# Editing a minibinder against a SUEL-type lectin domain

The target is a SUEL-type lectin domain-containing protein from Dreissena polymorpha.

Target sequence: MNCLLFNTKVIFDADIILCEEKSVTLTCSGAKKIQINWAMYGEDQGARHCTKTNTKTVRCHAENVKETVQNLCENRSSCELKASNAVFGDPCQGVYKYLHVKYTCF

Starting binder: QSAADYVIVPSRRIDARGPYWLVRWYDVRDGAPIAIPRMRARRFENWLRVRLAQLESALRQPRLSPESRARLRAQRARARRALRRVRRAQ

The predicted pose of the binder on its target:
Amino acid sequence: MNCLLFNTKVIFDADIILCEEKSVTLTCSGAKKIQINWAMYGEDQGARHCTKTNTKTVRCHAENVKETVQNLCENRSSCELKASNAVFGDPCQGVYKYLHVKYTCF
Amino acid sequence: QSAADYVIVPSRRIDARGPYWLVRWYDVRDGAPIAIPRMRARRFENWLRVRLAQLESALRQPRLSPESRARLRAQRARARRALRRVRRAQ
């Protein structure tokens, strides 16, 4: 038996795939604040939503992405994110990448 | 977050938890994909309310070109239709 209690079937209220070099503002309505639950920058079969490039066998993940997104967004009513190597580092040169964030408004 | 920067194309999907919305964003200038938010109906409804407020604010600007006004009005109409769909799918 795992040590986690799974009383909740919480799947994130929202997630977003943000294509490389694009920006988005995450916003929670009312007095609610952003909680970052998971984040990834790189390629893990998500770029097909952003490009028709057929280089499918590459898997790459930048380090510390969740922490970087948390520094920008956690406990704020809004934050701006840009899916770029300048923000997250380049985990694999020459590969079209994306930022994937899962978050809730609490 | 300029309200004139993108067009939304929402699609209703169903998973083990029930219905959710996959919302594709495209750049208004060249149609390039920007982002693919996914959210439950309540979150999407709230997002649509905020977006409509932003579009209404942008439409109140007195120096809009006719082309920009037409694009903003089209985006507003699309957002209004999406809001009606979300409410009816409750």
């Amino acid at each position: 038996m795992n040590c986690l209690l799974f009383n909740t079937k919480v799947i994130f209220d929202a997630d977003i795939i943000l294509c490389e070099e694009k920006s988005v503002t995450l916003t929670c309505s009312g007095a609610k604040k952003i909680q970052i639950n998971w984040a990834m920058y790189g390629e893990d079969q998500g770029a097909r939503h952003c490009t028709k490039t057929n280089t499918k066998t590459v898997r790459c993940h930048a380090e510390n992405v969740k922490e970087t997104v948390q520094n920008l967004c956690e406990n704020r009513s809004s934050c701006e994110l840009k899916a770029s190597n300048a923000v997250f580092g380049d985990p694999c040169q020459g590969v079209y990448k994306y930022l994937h964030v899962k978050y809730t408004c609490f | 977050q300029s309200a004139a920067d993108y067009v939304i194309v929402p699609s209703r999907r169903i998973d083990a938890r029930g219905p959710y919305w996959l919302v594709r964003w495209y750049d208004v200038r060249d149609g390039a994909p920007i982002a693919i938010p996914r959210m439950r109906a309540r979150r999407f409804e709230n997002w649509l309310r905020v977006r409509l407020a932003q579009l209404e604010s942008a439409l109140r600007q007195p120096r809009l070109s006719p082309e920009s006004r037409a694009r903003l009005r089209a985006q507003r109409a699309r957002a209004r239709r999406a809001l009606r769909r979300v409410r009816r799918a409750q």

All structures and binding outcomes here come from computation, and none has been measured.

## Helix 1 and the paired strands

Following N46D, predicted binding to the target drops sharply. Binder N46 sits in helix 1 and has no lasting contact with the target in the starting design, while the mutant cannot be placed with confidence. Swapping a neutral amide for a negative charge may be the trouble, but the contacts don't explain it. The starting design remains the parent, the best design so far and the one that takes the next edit.

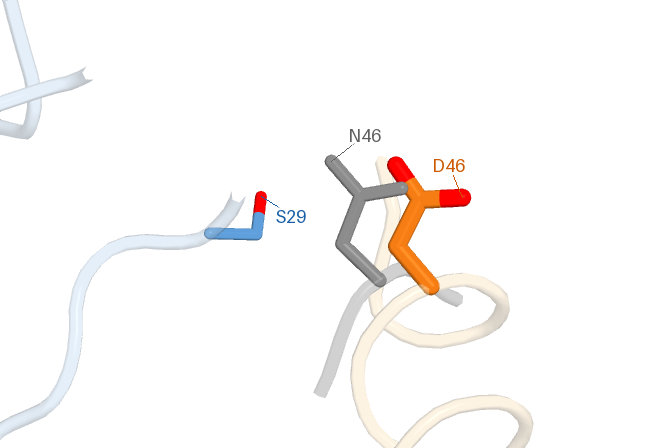
N46D near target S29, with the mutant laid onto the parent's pose, the old side chain in gray, the new one in orange and target residues in blue. Dashes in these pictures mark polar contacts in a single prediction; a bond that most other predictions lack is treated as absent in the text.

For A35Q, the computed verdict is a large loss. Binder A35, in strand 3, rests against target I16 and L18, and with glutamine there the model finds no reliable binding mode. A longer, polar side chain is probably a poor fit for this hydrophobic spot.

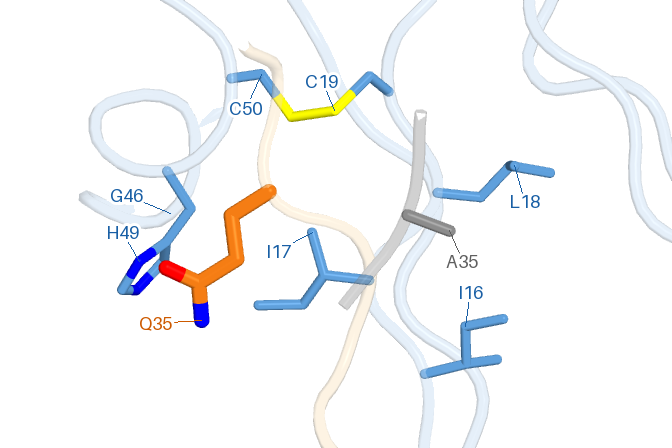
A35Q laid onto the parent's pose, with target residues including I16, I17, L18 and C19.

Under R38S, the expected affinity moves steeply downward. Binder R38, also in strand 3, meets target D15 through a backbone hydrogen bond, side-chain packing and a salt bridge. The mutant's placement is uncertain. Serine could still make the backbone bond, so the loss likely reflects arginine's missing reach or charge.

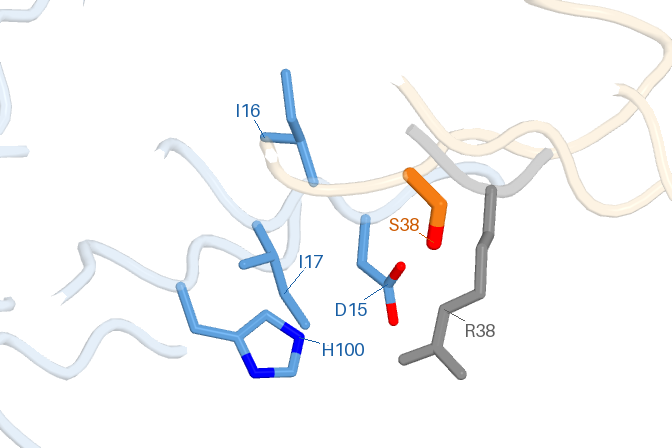
R38S laid onto the parent's pose, with target D15, I16, I17 and H100.

Following R43E, modelled binding is greatly enhanced. Binder R43, in helix 1, lies against target A14, whereas the glutamate only grazes target D13. That hardly accounts for the gain, though the reversed charge may suit the wider surroundings. R43E is carried forward as the new parent.

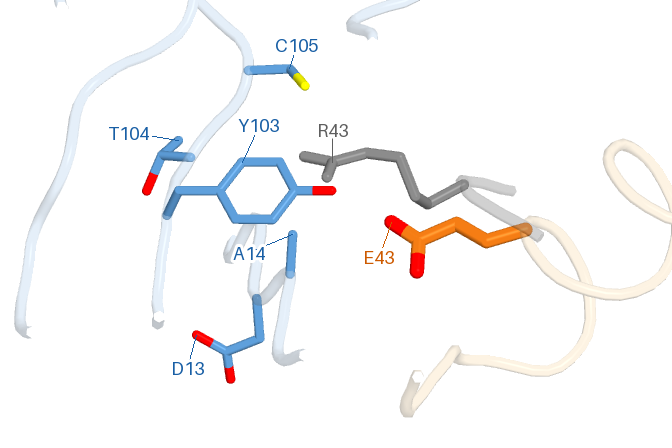
R43E with target D13, A14, Y103, T104 and C105.

N46D gets another run on this parent, and the predicted verdict is a loss. Binder N46 still has no stable partner, the aspartate just brushes target S29, and binder E43 picks up packing on target F12. Neither change obviously explains the result, and N46 stays.

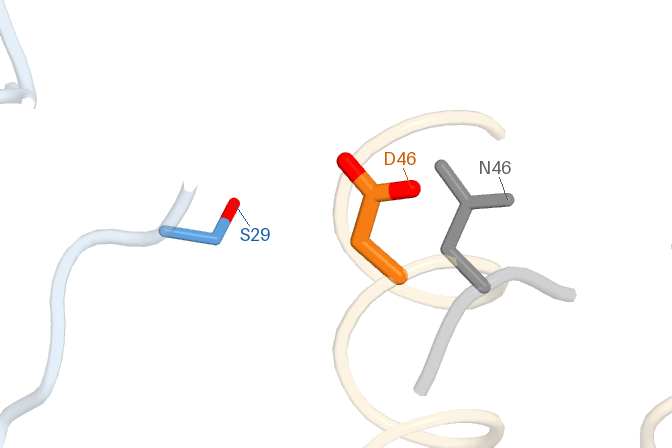
N46D beside target S29.

Under W25H+E43M, the binder's computed affinity falls a long way. Binder W25, in strand 2, covers target V24, and the smaller, more polar histidine loses that contact. Methionine at binder position 43 leans on target A14, as the original arginine did. Lost hydrophobic cover and lost negative charge are both plausible causes, and this mutant can't separate them.

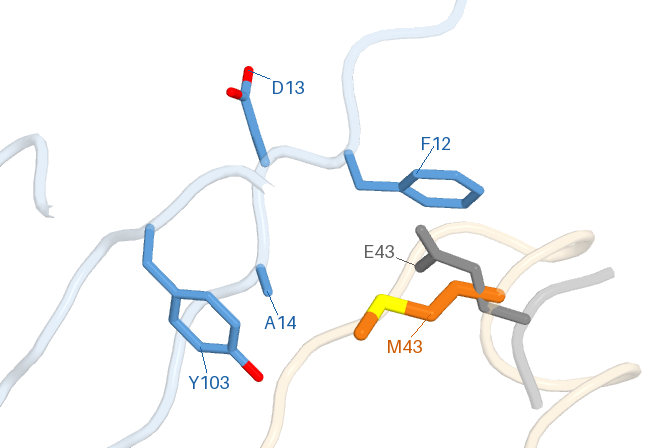
E43M, one edit of the pair, with target F12, D13, A14 and Y103.

## Strand 3 and the loop leading into it

Following A32D+P37I, predicted binding is enhanced. In the binder's loop, A32 only skims target K22, while D32 forms a salt bridge with target K52. In strand 3, P37 makes glancing contact with target D15 and I16, while I37 packs properly against that isoleucine. Both make chemical sense: an acid meets a lysine, and a hydrophobic residue that favors strands replaces a proline.

Binder E43 also gains packing on target S29 and a salt bridge with target K32. In exchange, binder I36 stops packing on target I17, and binder R38 loses its packing and salt bridge with target D15. Neither edit can take the credit alone. Both are kept, making the parent A32D+P37I+R43E.

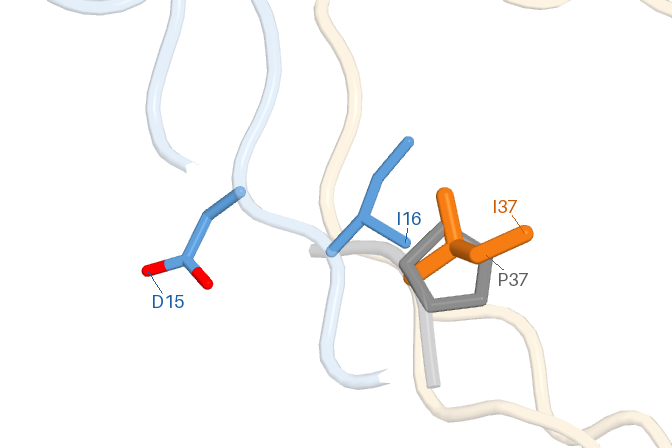
P37I, one edit of the pair, with target D15 and I16.

The computed verdict on D30E is a heavy loss. Binder D30, in the same loop, is only just in touch with target K52, and the longer glutamate holds no contact. Farther off, binder E43 loses its packing on target C28 and its hydrogen bond to the target S29 backbone, and ends up near the like-charged target D13. Binder R38 regains its bridge to target D15, but the disturbance at the helix seems to matter more.

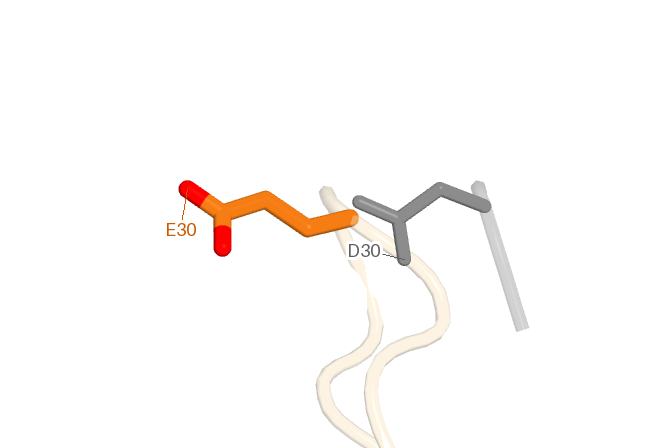
D30E, with the parent laid onto the mutant's pose and no target residue close enough to be drawn.

## Helix 1 and the loop at position 17

Under N46K, the expected affinity moves downward. In the current parent, binder N46 has a definite job: it hydrogen-bonds to the backbone of target C28 and packs on target S29. Lysine gives that up and puts a positive charge near target K32, which is probably repulsive. Binder R40 also loses its backbone pairing with target D13, and new contacts from binder R24 and Y26 to target H49 don't make up the difference.

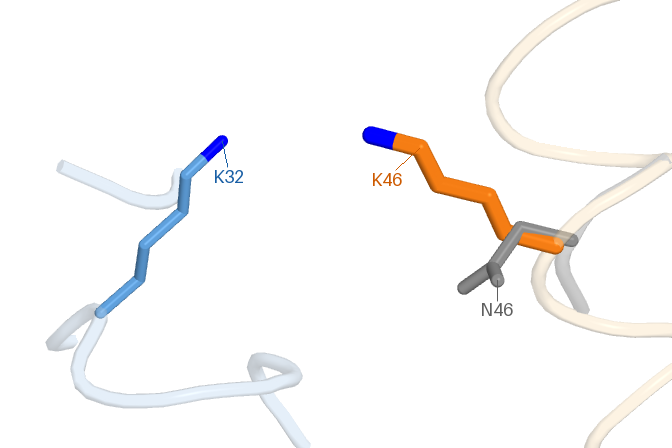
N46K near target K32, with the parent laid onto the mutant's pose.

Following N46D on this parent, modelled binding is reduced. The aspartate still sits against target S29 and hydrogen-bonds to it, but the bond to the target C28 backbone is gone, as is the pairing of binder R40 with target D13. Asparagine's amide can donate a hydrogen bond and a carboxylate cannot, which may be why similar shape isn't enough.

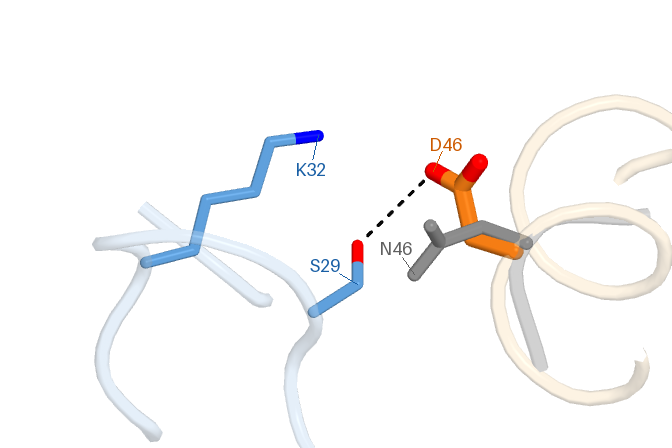
N46D with target S29 and K32, the parent laid onto the mutant's pose.

For R17K, the predicted verdict is a large loss. Binder R17, in a loop, packs against target I11, whereas lysine forms a salt bridge with target D13 and the binder shifts. Packing is lost between binder P33 and target C50, binder M39 and target A14, and binder R40 and target D13. Arginine's length and shape seem to matter beyond its charge.

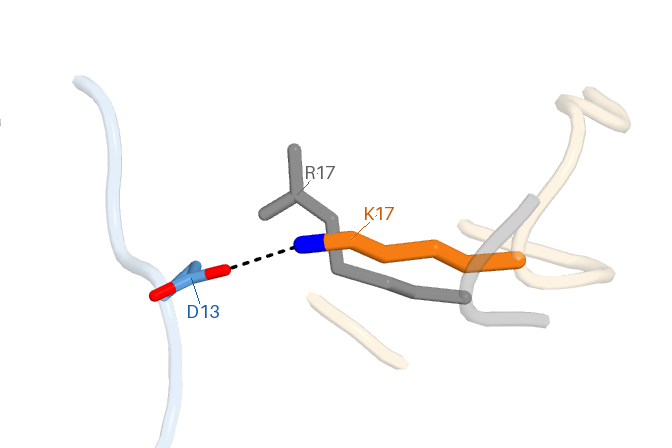
R17K with target D13, the parent laid onto the mutant's pose.

Under E43D, the computed affinity declines. By now binder E43 is a hub: it packs on target C28, S29 and C105, hydrogen-bonds to target S29, including its backbone, and bridges to target K32. Aspartate lies against target F12 instead, the pose moves, and binder R40 comes unpaired from target D13. The charge is unchanged, so being one methylene short is the likely problem.

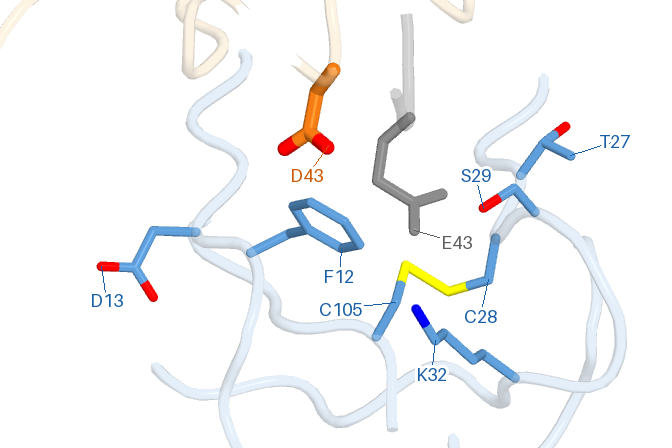
E43D with target F12, D13, T27, C28, S29, K32 and C105.

## Strand 3 and the contacts on either side

Following P33N, predicted binding is greatly reduced. Binder P33, just before strand 3, nestles against target C19 and C50, while asparagine makes only faint contact with target C19, K22 and T51. The binder moves, E43 in its helix loses packing on target C28 and S29, and its N46 loses the bond to target C28. Proline probably supplies both a nonpolar surface and a stiff entry into the strand.

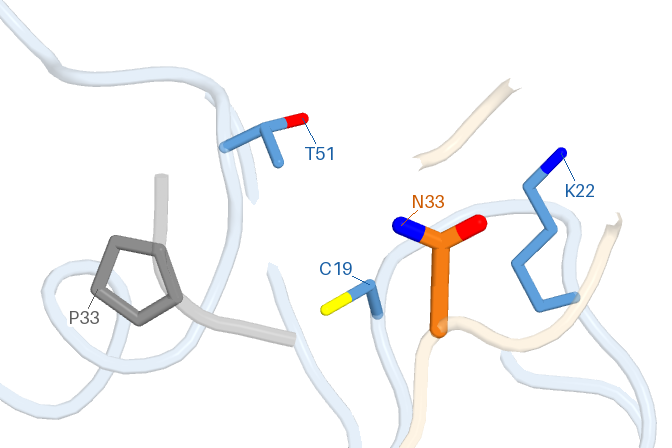
P33N with target C19, K22 and T51, the parent laid onto the mutant's pose.

The modelled verdict on M39L is a loss. Both side chains pack on target A14 from strand 3, but with leucine the pose changes. Binder E43 loses its packing on target C28 and its bridge to target K32, and binder W47 loses its hydrogen bond to the target T25 backbone. Branched leucine may fit less easily than flexible methionine.

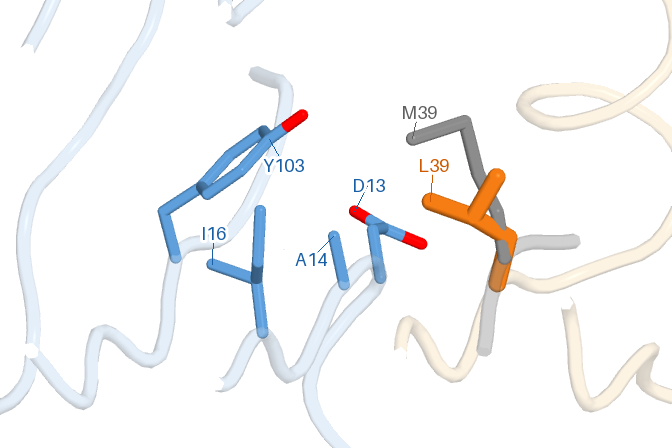
M39L with target D13, A14, I16 and Y103.

Under D32E+E43I, the expected affinity drops steeply. Binder E32 keeps the salt bridge to target K52, but binder I43 trades the whole glutamate network for packing on target D13. Binder N46 and W47 also lose their bonds to the backbone of target C28 and T25. Since isoleucine's side chain can neither hydrogen-bond nor pair with a lysine, E43I is the more obvious suspect, though neither edit is tested alone.

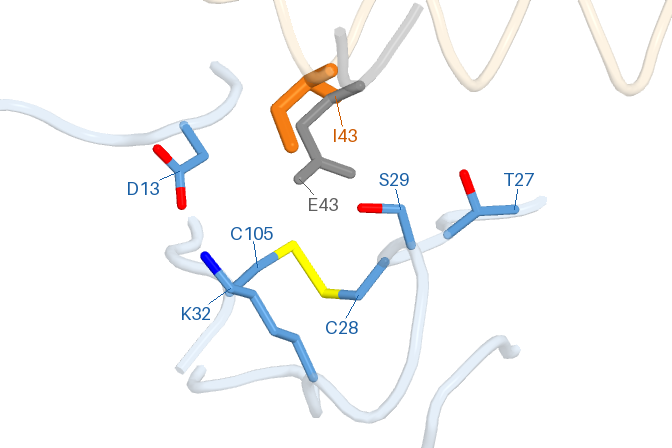
E43I, one edit of the pair, with target D13, T27, C28, S29, K32 and C105.

Following R17H, computed binding is reduced. The binder's loop arginine lies on target I11, while histidine finds no lasting partner. As with lysine, binder P33 comes off target C50 and binder M39 comes off target A14. This supports the idea that arginine's reach helps hold the arrangement.

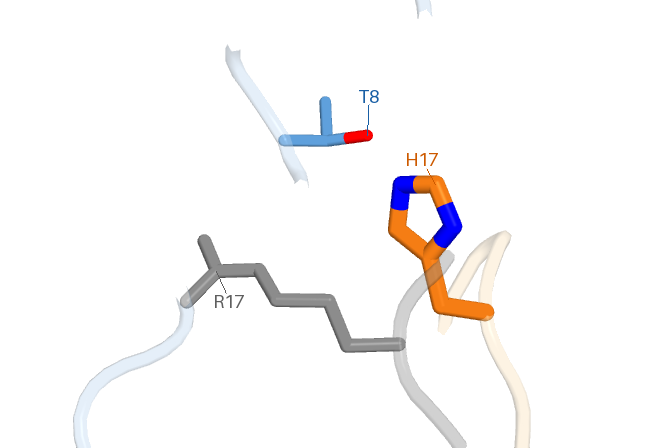
R17H near target T8, with the parent laid onto the mutant's pose.

For N46R, the predicted verdict is a loss. Arginine gives up the asparagine's contacts with target C28 and S29 and, like lysine, sits near the positive target K32. The pose shifts and binder R40 loses its pairing with target D13. A long, positive side chain appears ill suited to this spot.

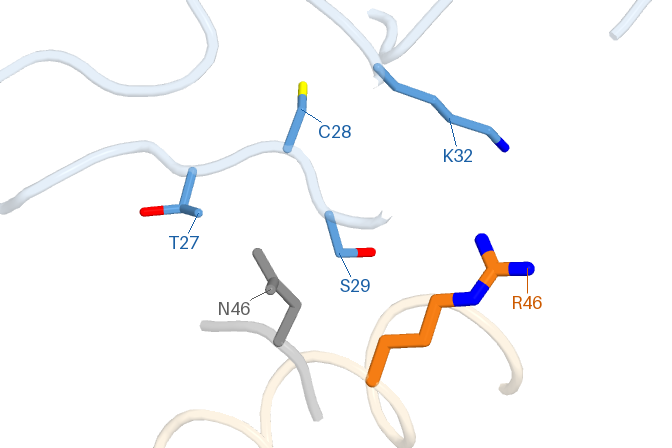
N46R with target T27, C28, S29 and K32.

Under I34K+R40E, the modelled affinity falls sharply. These binder positions lie at opposite ends of strand 3: I34 pairs with the backbone of target C19 and packs on target K22, while R40 pairs with and packs on target D13. The mutant has no dependable placement. Each edit would put a charge beside a like charge, so repulsion is plausible at either end, but the blame can't be divided.

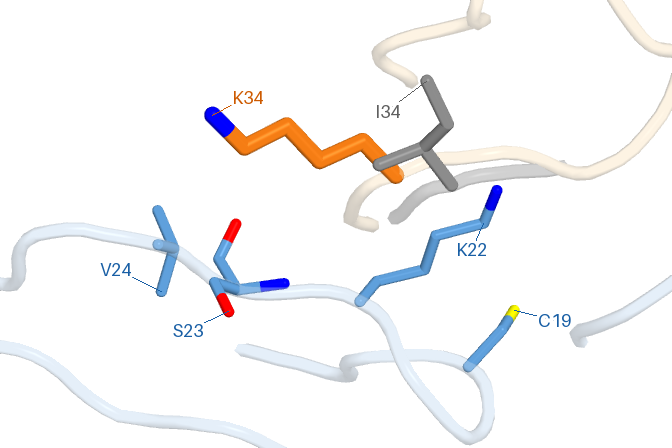
I34K, one edit of the pair, with target C19, K22, S23 and V24.

Following N46S, predicted binding is reduced. Serine keeps the packing on target S29 but not the hydrogen bond to the target C28 backbone, perhaps because it is too short. Along the helix, binder E43, W47 and V50 lose contacts with target C28, T25 and T27, respectively. Staying neutral and polar is apparently not enough, and the parent is unchanged.

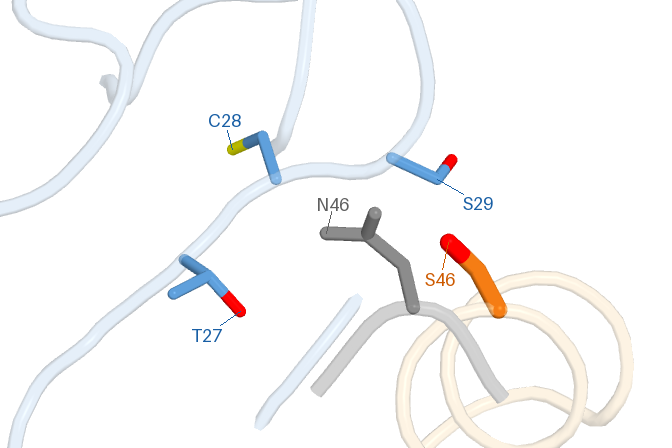
N46S with target T27, C28 and S29.

## What this target wants from a binder

The best design overall is A32D+P37I+R43E. It is predicted to bind far better than the starting design, and its interface is modelled with confidence.

Final binder: QSAADYVIVPSRRIDARGPYWLVRWYDVRDGDPIAIIRMRAREFENWLRVRLAQLESALRQPRLSPESRARLRAQRARARRALRRVRRAQ

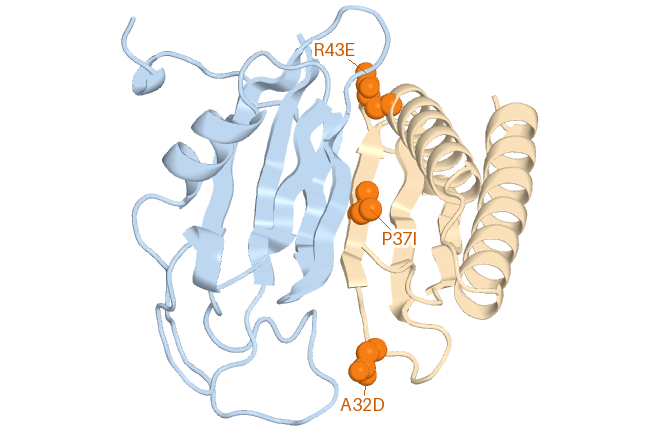
The final complex, with the target in pale blue, the binder in pale orange and the side chains that differ from the start as orange spheres.

The predictions favor a strand laid along the target's own, with binder I34, I36, R38 and R40 making backbone hydrogen bonds to target C19, I17, D15 and D13. Between them go nonpolar side chains: small A35 on target L18, I37 on target I16 and flexible M39 on target A14. Leading in, binder P33 covers target C19 and C50, and binder D32 pairs with target K52, although D32 and I37 are only tested together. Binder R17 on target I11 does better than lysine or histidine, and binder W25 covers target V24.

On the helix, the predictions favor glutamate at binder position 43, with the length and charge to engage target S29 and K32, and asparagine at 46 to bond with the target C28 backbone. Binder W47, V50 and Q54 continue the contact over target T25 and T27, but are never edited.

The predictions argue against charge at binder position 46, glutamine at 35, serine at 38 and like charges facing each other. Even conservative swaps such as D30E, R17K, E43D and M39L are computed to cost affinity. A new salt bridge is no guarantee either: the one from binder R38 to target D15 returns in several mutants predicted to be weaker, each of which gives up contacts along the strand or helix.